User: How does this starting nanobody sit on its target, a bacterial UBP-type domain-containing protein?

Target: MAQECAHLDQIRITDTDKHVCEDCVKTGSSWVHLRLCLSCGHVGCCDSSPNRHASKHFITSGHPLVRSIEAGESWVWCYVDRVVAGELAE

Starting design: QVQLQESGGGLVQAGGSLRLSCAASGRTDSIYTMGWFRKAPGKEREFVAAILLNYNFIYYADSVKGRFAFSRDNAKNTVYLQMNSLKPEDTAVYYCVASSYDSIRRIIRDLADYWGQGTQVTVSS

A model of the two together, with the target as the first chain:
């Protein structure tokens, strides 16, 4: 049986021209990798980064889905279900 | 009022590749999701992959993830299923499906509105 993420209907944005963590730049902080919120377009740093802004954005907004915007990565992650929920077509 | 036409099926040896195509015609401007199902003898039909057309978001069944790649040609109202590393277990009739609902989960849950005629894929050992 398929066990898809229950939140796939919350996808509204799947691409961005932003190349920075929006919150890190306000404080001059660094990041490792970037995540795009698929509900509102927030770009935040990953959990391997000092500030973990993408996860913090999930906590404050409730938006469950992020994608990687790193070159060569297309996966979508769901914070609520804790699964890879799908991917973006090239 | 949507018609789906599959092509690209055939006979291939295990480890080989095939590319299925599905062309949509009719009232295609009302279609938001497309996907693929398959039916093997003696089995229930099985979800393979689906796409949310407006977002290029794809979900694959676990049994095909990493081996099959879903793609589309925006200009032709056509979707493709590139099937690599084929196994005898992939032998089935493959159906293109579509839905007028902007919900990929409806396709995943076997609630598609439109079905193609099917194209046979046979993988020999």
């Amino acid at each position: 049986m398929a066990q898809e993420c229950a939140h796939l209907d919350q996808i509204r944005i799947t691409d961005t021209d932003k190349h920075v963590c929006e919150d890190c730049v306000k404080t001059g902080s660094s990041w490792v990798h970037l995540r795009l919120c698929l509900s509102c377009g927030h770009v935040g740093c990953c959990d391997s980064s000092p500030n973990r802004h993408a996860s913090k954005h999930f906590i404050t907004s409730g938006h469950p889905l992020v994608r990687s915007i790193e070159a060569g990565e297309s996966w979508v992650w769901c914070y609520v279900d804790r699964v890879v929920a799908g991917e973006l077509a090239e | 009022q949507v018609q789906l036409q599959e092509s690209g099926g055939g006979l291939v040896q295990a480890g080989g590749s095939l590319r299925l195509s599905c062309a949509a015609s009719g009232r295609t401007d009302s279609i938001y999701t497309m996907g693929w199902f398959r039916k093997a003898p003696g089995k229930e039909r099985e979800f393979v992959a689906a796409i949310l057309l407006n977002y290029n978001f794809i979900y694959y069944a676990d049994s095909v993830k990493g081996r099959f790649a879903f793609s589309r040609d925006n200009a032709k109202n056509t979707v493709y299923l590139q099937m690599n590393s084929l196994k005898p277990e992939d032998t089935a009739v493959y159906y293109c499906v579509a839905s007028s609902y902007d919900s990929i989960r409806r396709i995943i849950r076997d609630l598609a509105d439109y079905w193609g005629q099917g194209t046979q894929v046979t993988v020999s050992s």

Expert: The structures and binding effects here are model predictions, so experiments might show something different. Numbering is sequential along each chain, not by an antibody scheme.

The binder's CDR2 runs alongside a target strand, with I58 and N56 hydrogen-bonding backbone to backbone with target E87 and A89. Binder F57 rests on a hydrophobic patch formed by the target's L8, I11, V76, A85 and G86. From CDR3, R105 and R109 form salt bridges with E4 in the target's N-terminal loop.

User: What does L52→I + Y55→W do in CDR2?

Expert: This mutant underperforms badly in silico. L52 only grazes target L8 and I11, while Y55 lies against target I11, R12 and T14. The mutant has no reliable pose, and either the altered branching or the larger ring could be responsible.

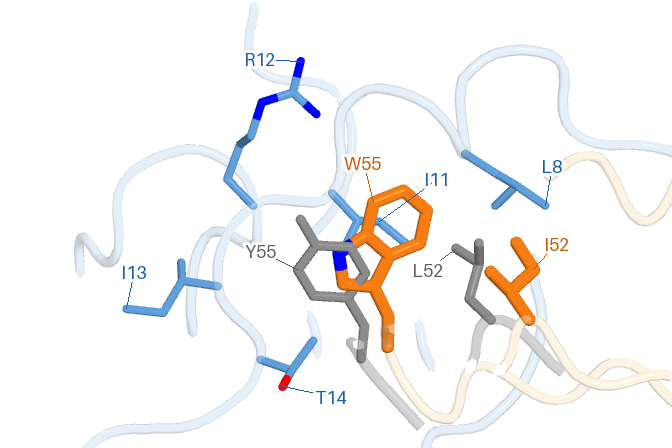
L52→I + Y55→W near target L8 and I11 to T14, with old side chains gray, new ones orange and target residues blue. The close-ups each come from a single predicted structure, whose polar contacts are dashed; the text counts only contacts that most of the models share.

User: And R105→G + I108→V in CDR3?

Expert: The pair is expected to hurt greatly. Glycine removes R105's salt bridge to target E4 and its packing against E4, A6 and L8, while valine shortens another neighbor of E4. The pose becomes uncertain, perhaps because that loop loses support.

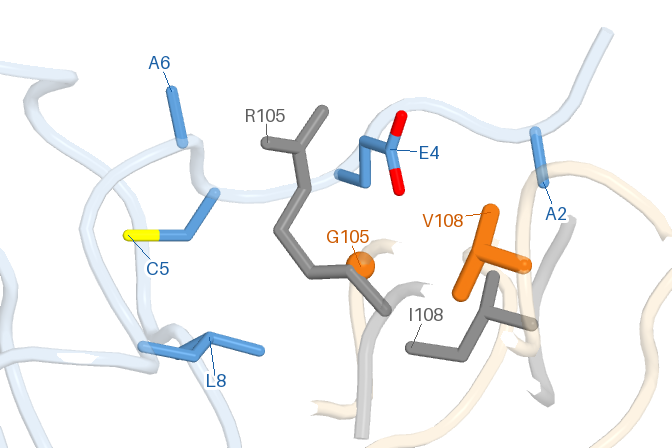
R105→G + I108→V beside target E4, A6 and L8.

User: How does N56→V + R105→N fare?

Expert: It underperforms the starting design by a wide margin in silico, with no dependable placement. Asparagine lacks the charge and reach that R105 offers target E4, and valine puts branching beside the backbone bond to target A89. Their effects can't be separated.

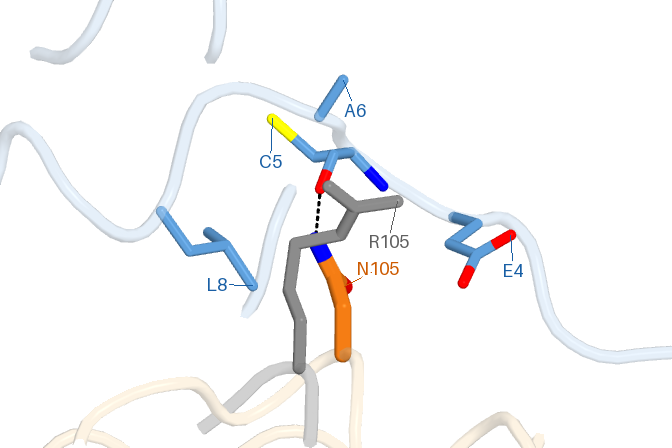
R105→N near target E4, A6 and L8.

User: What about Y55→W + I58→V?

Expert: A large loss is expected: this mutant underperforms in silico. V58 keeps isoleucine's contacts with target E87 and A89. W55 still lies against target I11, R12 and T14, but the backbone hydrogen bond to T14 disappears, and binder R105 loses touch with target L8. The bulkier ring may shift the binder.

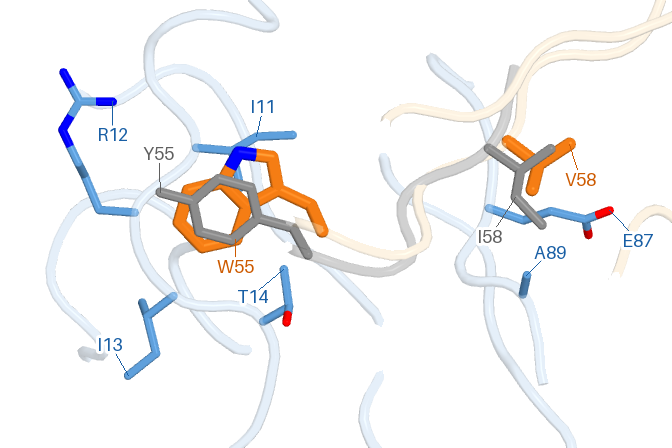
Y55→W + I58→V with target I11 to T14, E87 and A89.

User: What happens with L52→I + F57→Y?

Expert: These mutations are expected to hurt severely, and the model can't settle on a pose. Tyrosine would bring a hydroxyl into the hydrophobic patch under F57, a plausible cost, although the accompanying L52→I clouds that reading.

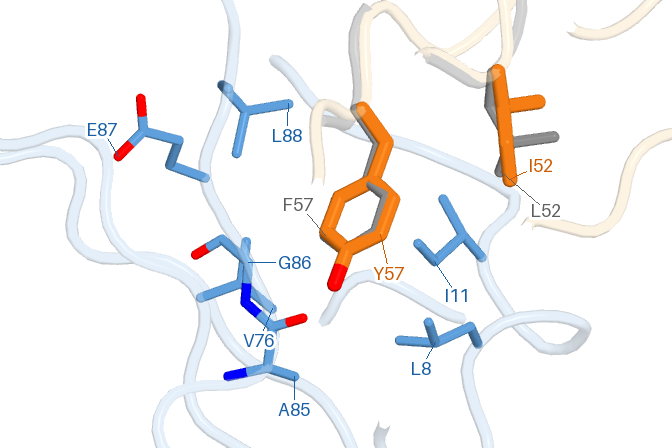
L52→I + F57→Y laid onto the earlier pose, near target L8, I11, V76 and A85.

User: How about I108→L + R109→Y?

Expert: In silico it underperforms heavily. Both original residues meet target E4, I108 through packing and R109 through a salt bridge that neutral tyrosine can't form. Losing that charge may matter, but the mutant's position is too uncertain to tell.

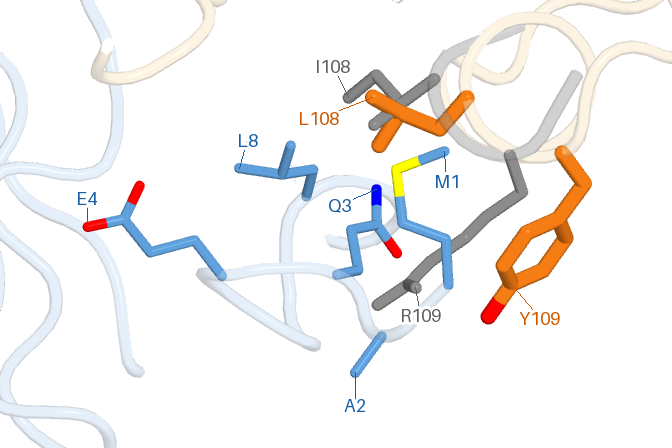
I108→L + R109→Y beside target M1 to E4 and L8.

User: And I58→H alone?

Expert: It is expected to hurt a great deal, leaving no trustworthy pose. I58 pairs with target E87 through its backbone and leans on target A89. A polar ring may suit this strand edge less well than an aliphatic side chain.

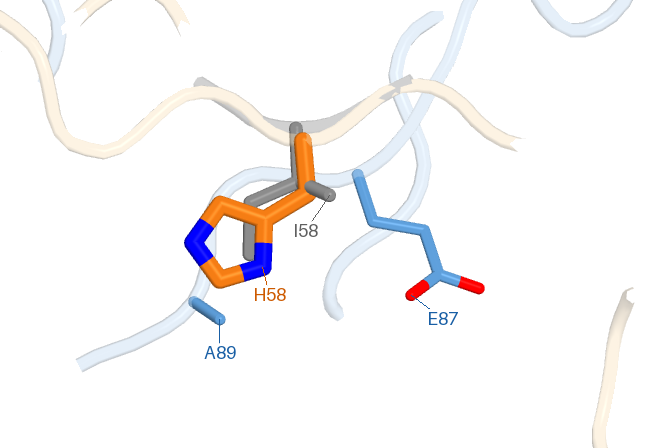
I58→H next to target E87 and A89.

User: What does I58→R + R105→P give?

Expert: The mutant underperforms sharply in silico and can't be placed reliably. Arginine puts a long, charged side chain by target A89, while proline gives up the salt bridge to target E4 and constrains CDR3. Either could be costly.

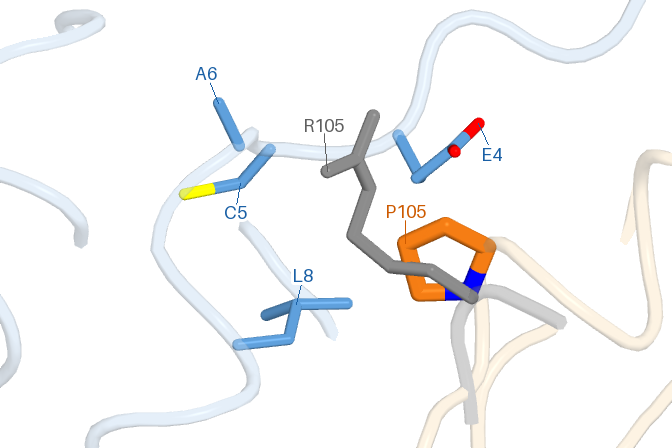
R105→P laid onto the earlier pose, near target E4, A6 and L8.

User: And I58→V alone?

Expert: It outperforms the starting design in silico and becomes the current lead. The backbone bond to target E87 and the packing against A89 are unchanged, so contacts don't explain the gain. Valine does keep the beta-branching that suits strands. This result also points to tryptophan as the liability in Y55→W + I58→V.

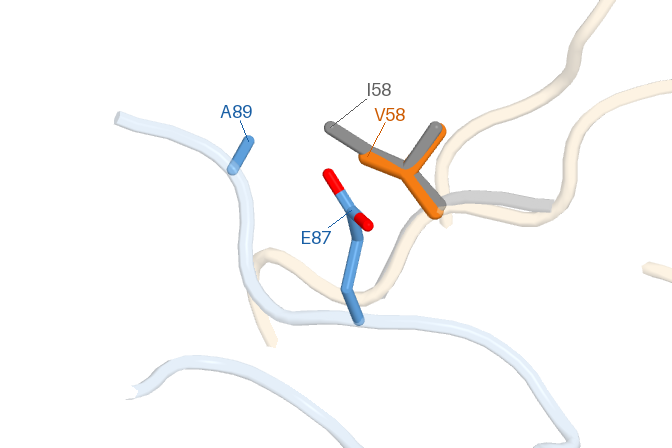
I58→V next to target E87 and A89.

User: With V58 carried forward, what does L52→V do?

Expert: It is expected to hurt substantially, and the pose becomes unreliable. L52's light touch on target L8 and I11 hardly explains that. Every mutant with a beta-branched residue here fares poorly, so leucine may help shape CDR2.

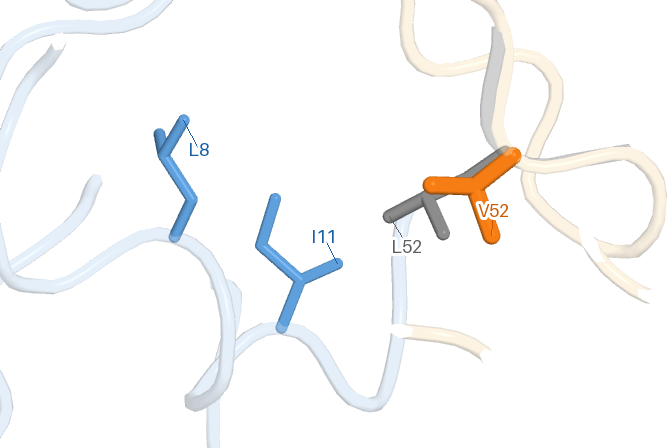
L52→V near target L8 and I11.

User: How does S103→F + I108→V compare?

Expert: It underperforms the current lead markedly in silico, without a clear pose. Phenylalanine can't make serine's side-chain hydrogen bond to D9 in the target's helix, and valine offers target E4 less surface. Neither mutation is isolated.

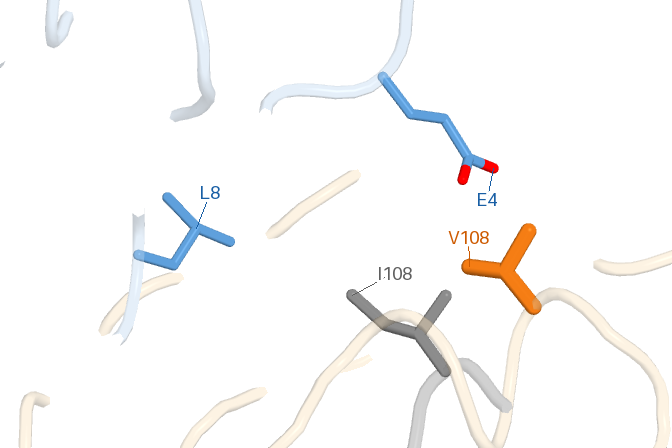
I108→V near target E4 and L8.

User: What about Y59→R in CDR2?

Expert: Expect it to hurt considerably, as no convincing pose emerges. Y59 lies against target E4 and hydrogen-bonds to its backbone. Although arginine complements glutamate's charge, this spot seems to need tyrosine's shape and hydroxyl.

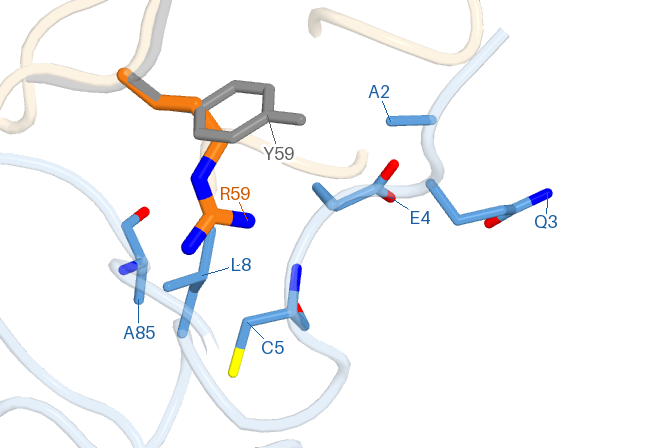
Y59→R laid onto the earlier pose, near target E4, L8 and A85.

User: And R105→K?

Expert: Lysine underperforms by a large margin in silico. In the current lead, R105 touches target E4 and L8 and forms a salt bridge with E4. K105 instead turns to target A6, bonding to its backbone. Binder Y60, in the framework, gains a hydrogen bond to target E87, which apparently doesn't compensate. Positive charge alone seems insufficient at 105.

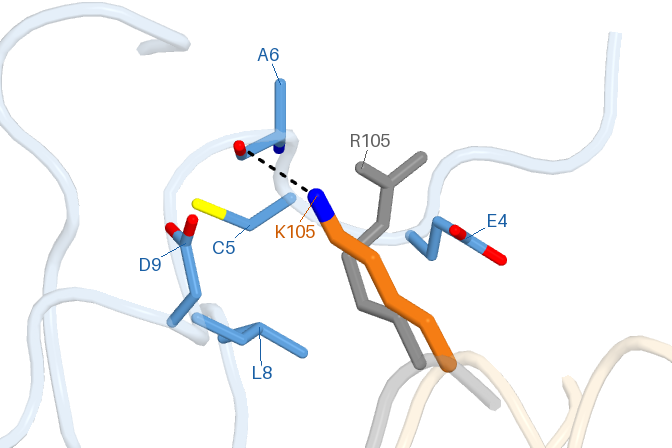
R105→K among target E4, A6, L8 and D9.

User: What comes of Y55→F + N56→R?

Expert: The pair is expected to help, and this mutant becomes the current lead. F55 keeps tyrosine's contacts along target I11 to T14, including the backbone bond. R56 retains the hydrogen bonds to target A89 and adds packing against L88 and a salt bridge to D15. These additions may outweigh its closeness to the positively charged target R67, though the mutations come together.

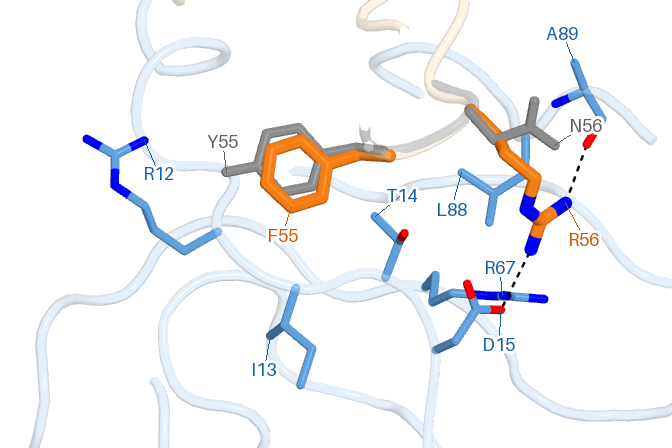
Y55→F + N56→R with target T14, D15, R67, L88 and A89.

User: Building on that, how does V58→I + R105→H do?

Expert: It performs about the same in silico, so the current lead stays. I58 makes the same contacts as valine. R105, now touching target E4 and D9, gives way to a histidine that hydrogen-bonds to E4 and the L8 backbone and nestles against E4, A6 and L8. Since valine is favored earlier, opposing effects may cancel.

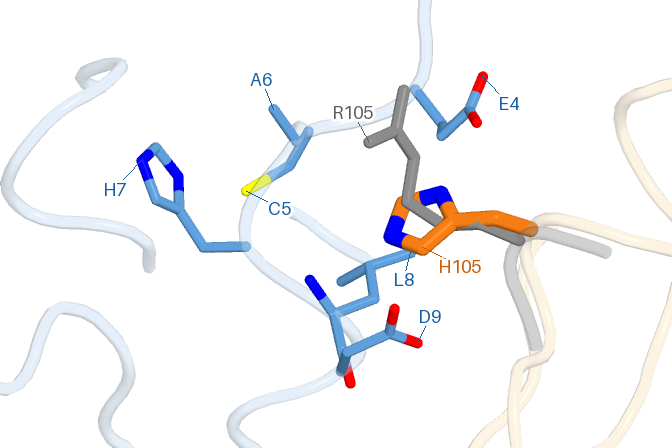
R105→H near target E4, A6, L8 and D9.

User: And R56→Y + V58→F?

Expert: Together they are expected to hurt badly, leaving the placement in doubt. Tyrosine forfeits the salt bridge to target D15, and phenylalanine adds bulk beside target E87 and A89. The rings may crowd the backbone pairing.

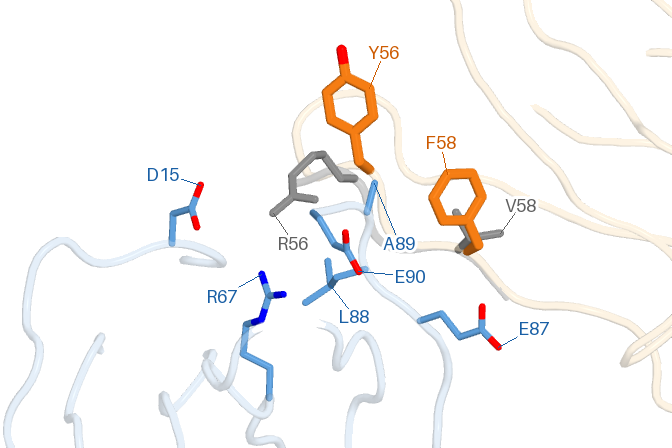
R56→Y + V58→F near target D15, R67 and E87 to E90.

User: What does Y101→H + R105→H do?

Expert: This mutant outperforms the current lead in silico and replaces it. H105 trades the salt bridge to target E4 for a hydrogen bond and sits against E4, A6 and L8. Binder position 101 makes no lasting target contact before or after. It could still influence CDR3's shape, so neither mutation gets sole credit.

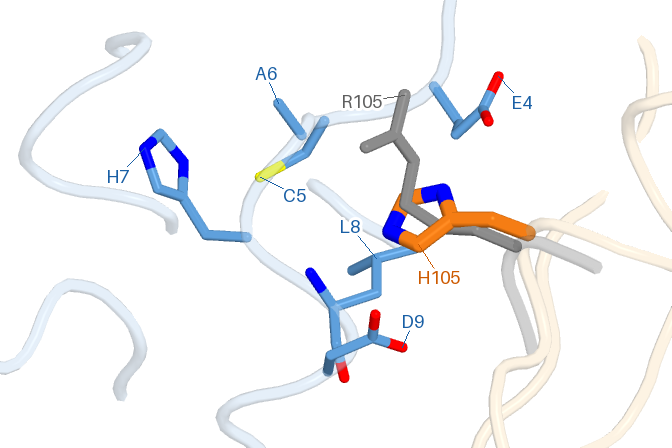
R105→H beside target E4, A6 and L8.

User: With both histidines kept, what about Y59→H + I104→T?

Expert: It underperforms steeply in silico. H59 leaves target E4 for L8 and the A85 backbone, while T104 leaves target L8 for D9. Binder H105 also loses E4, and S103 loses its bond to target D9. The new polar contacts seem a poor exchange for that network.

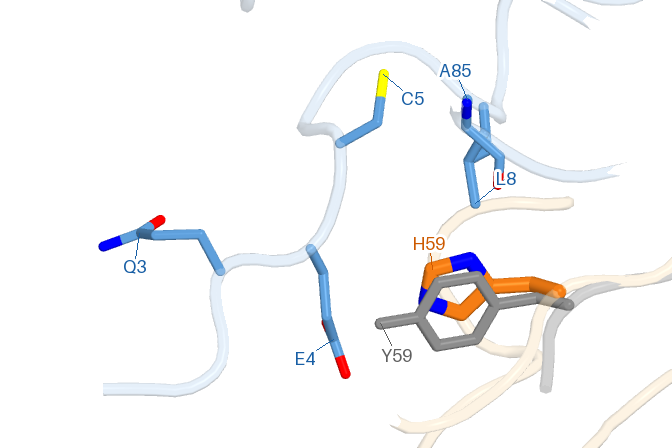
Y59→H near target E4, L8 and A85.

User: And F55→Y?

Expert: It is expected to make little difference, and F55 stays. Either ring covers target I11 to T14 with the same backbone bond, though with tyrosine, binder R56 also touches target A89. The hydroxyl appears dispensable, suggesting that N56→R drives the earlier pair's gain.

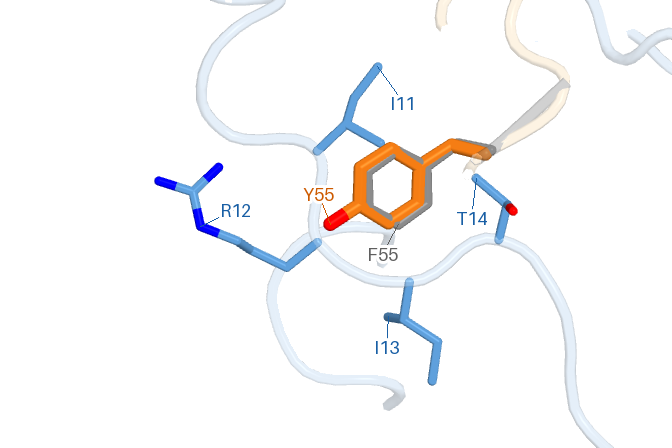
F55→Y along target I11 to T14.

User: Which design is best overall, and what does this target want?

Expert: The best carries Y55→F + N56→R + I58→V + Y101→H + R105→H. It far outperforms the starting design in silico, with a confidently predicted interface.

Final design: QVQLQESGGGLVQAGGSLRLSCAASGRTDSIYTMGWFRKAPGKEREFVAAILLNFRFVYYADSVKGRFAFSRDNAKNTVYLQMNSLKPEDTAVYYCVASSHDSIHRIIRDLADYWGQGTQVTVSS

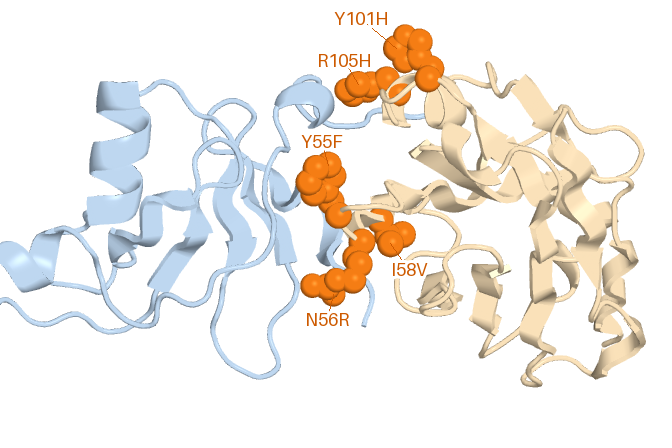
The whole final complex, with the target pale blue, the binder pale orange and side chains that differ from the start as orange spheres.

The predictions favor a CDR2 that pairs with the target's backbone at E87 and A89, using a compact valine at 58 and an arginine at 56 that reaches target D15. They favor keeping leucine at 52, phenylalanine at 57 over the hydrophobic patch, and phenylalanine or tyrosine at 55.

Around target E4, they favor binder Y59, I108 and R109, plus a residue at 105 that still engages E4: arginine, or histidine, which does best alongside H101. Binder S103 and I104 meet the target's helix at D9 and L8. The case for keeping F57, S103, I104, I108 and R109 rests on contacts and paired mutations only.

The predictions argue against valine at 52, tryptophan at 55, histidine at 58, arginine at 59 and lysine at 105, and more tentatively against other large residues at 58 or anything that loosens the contacts around target E4.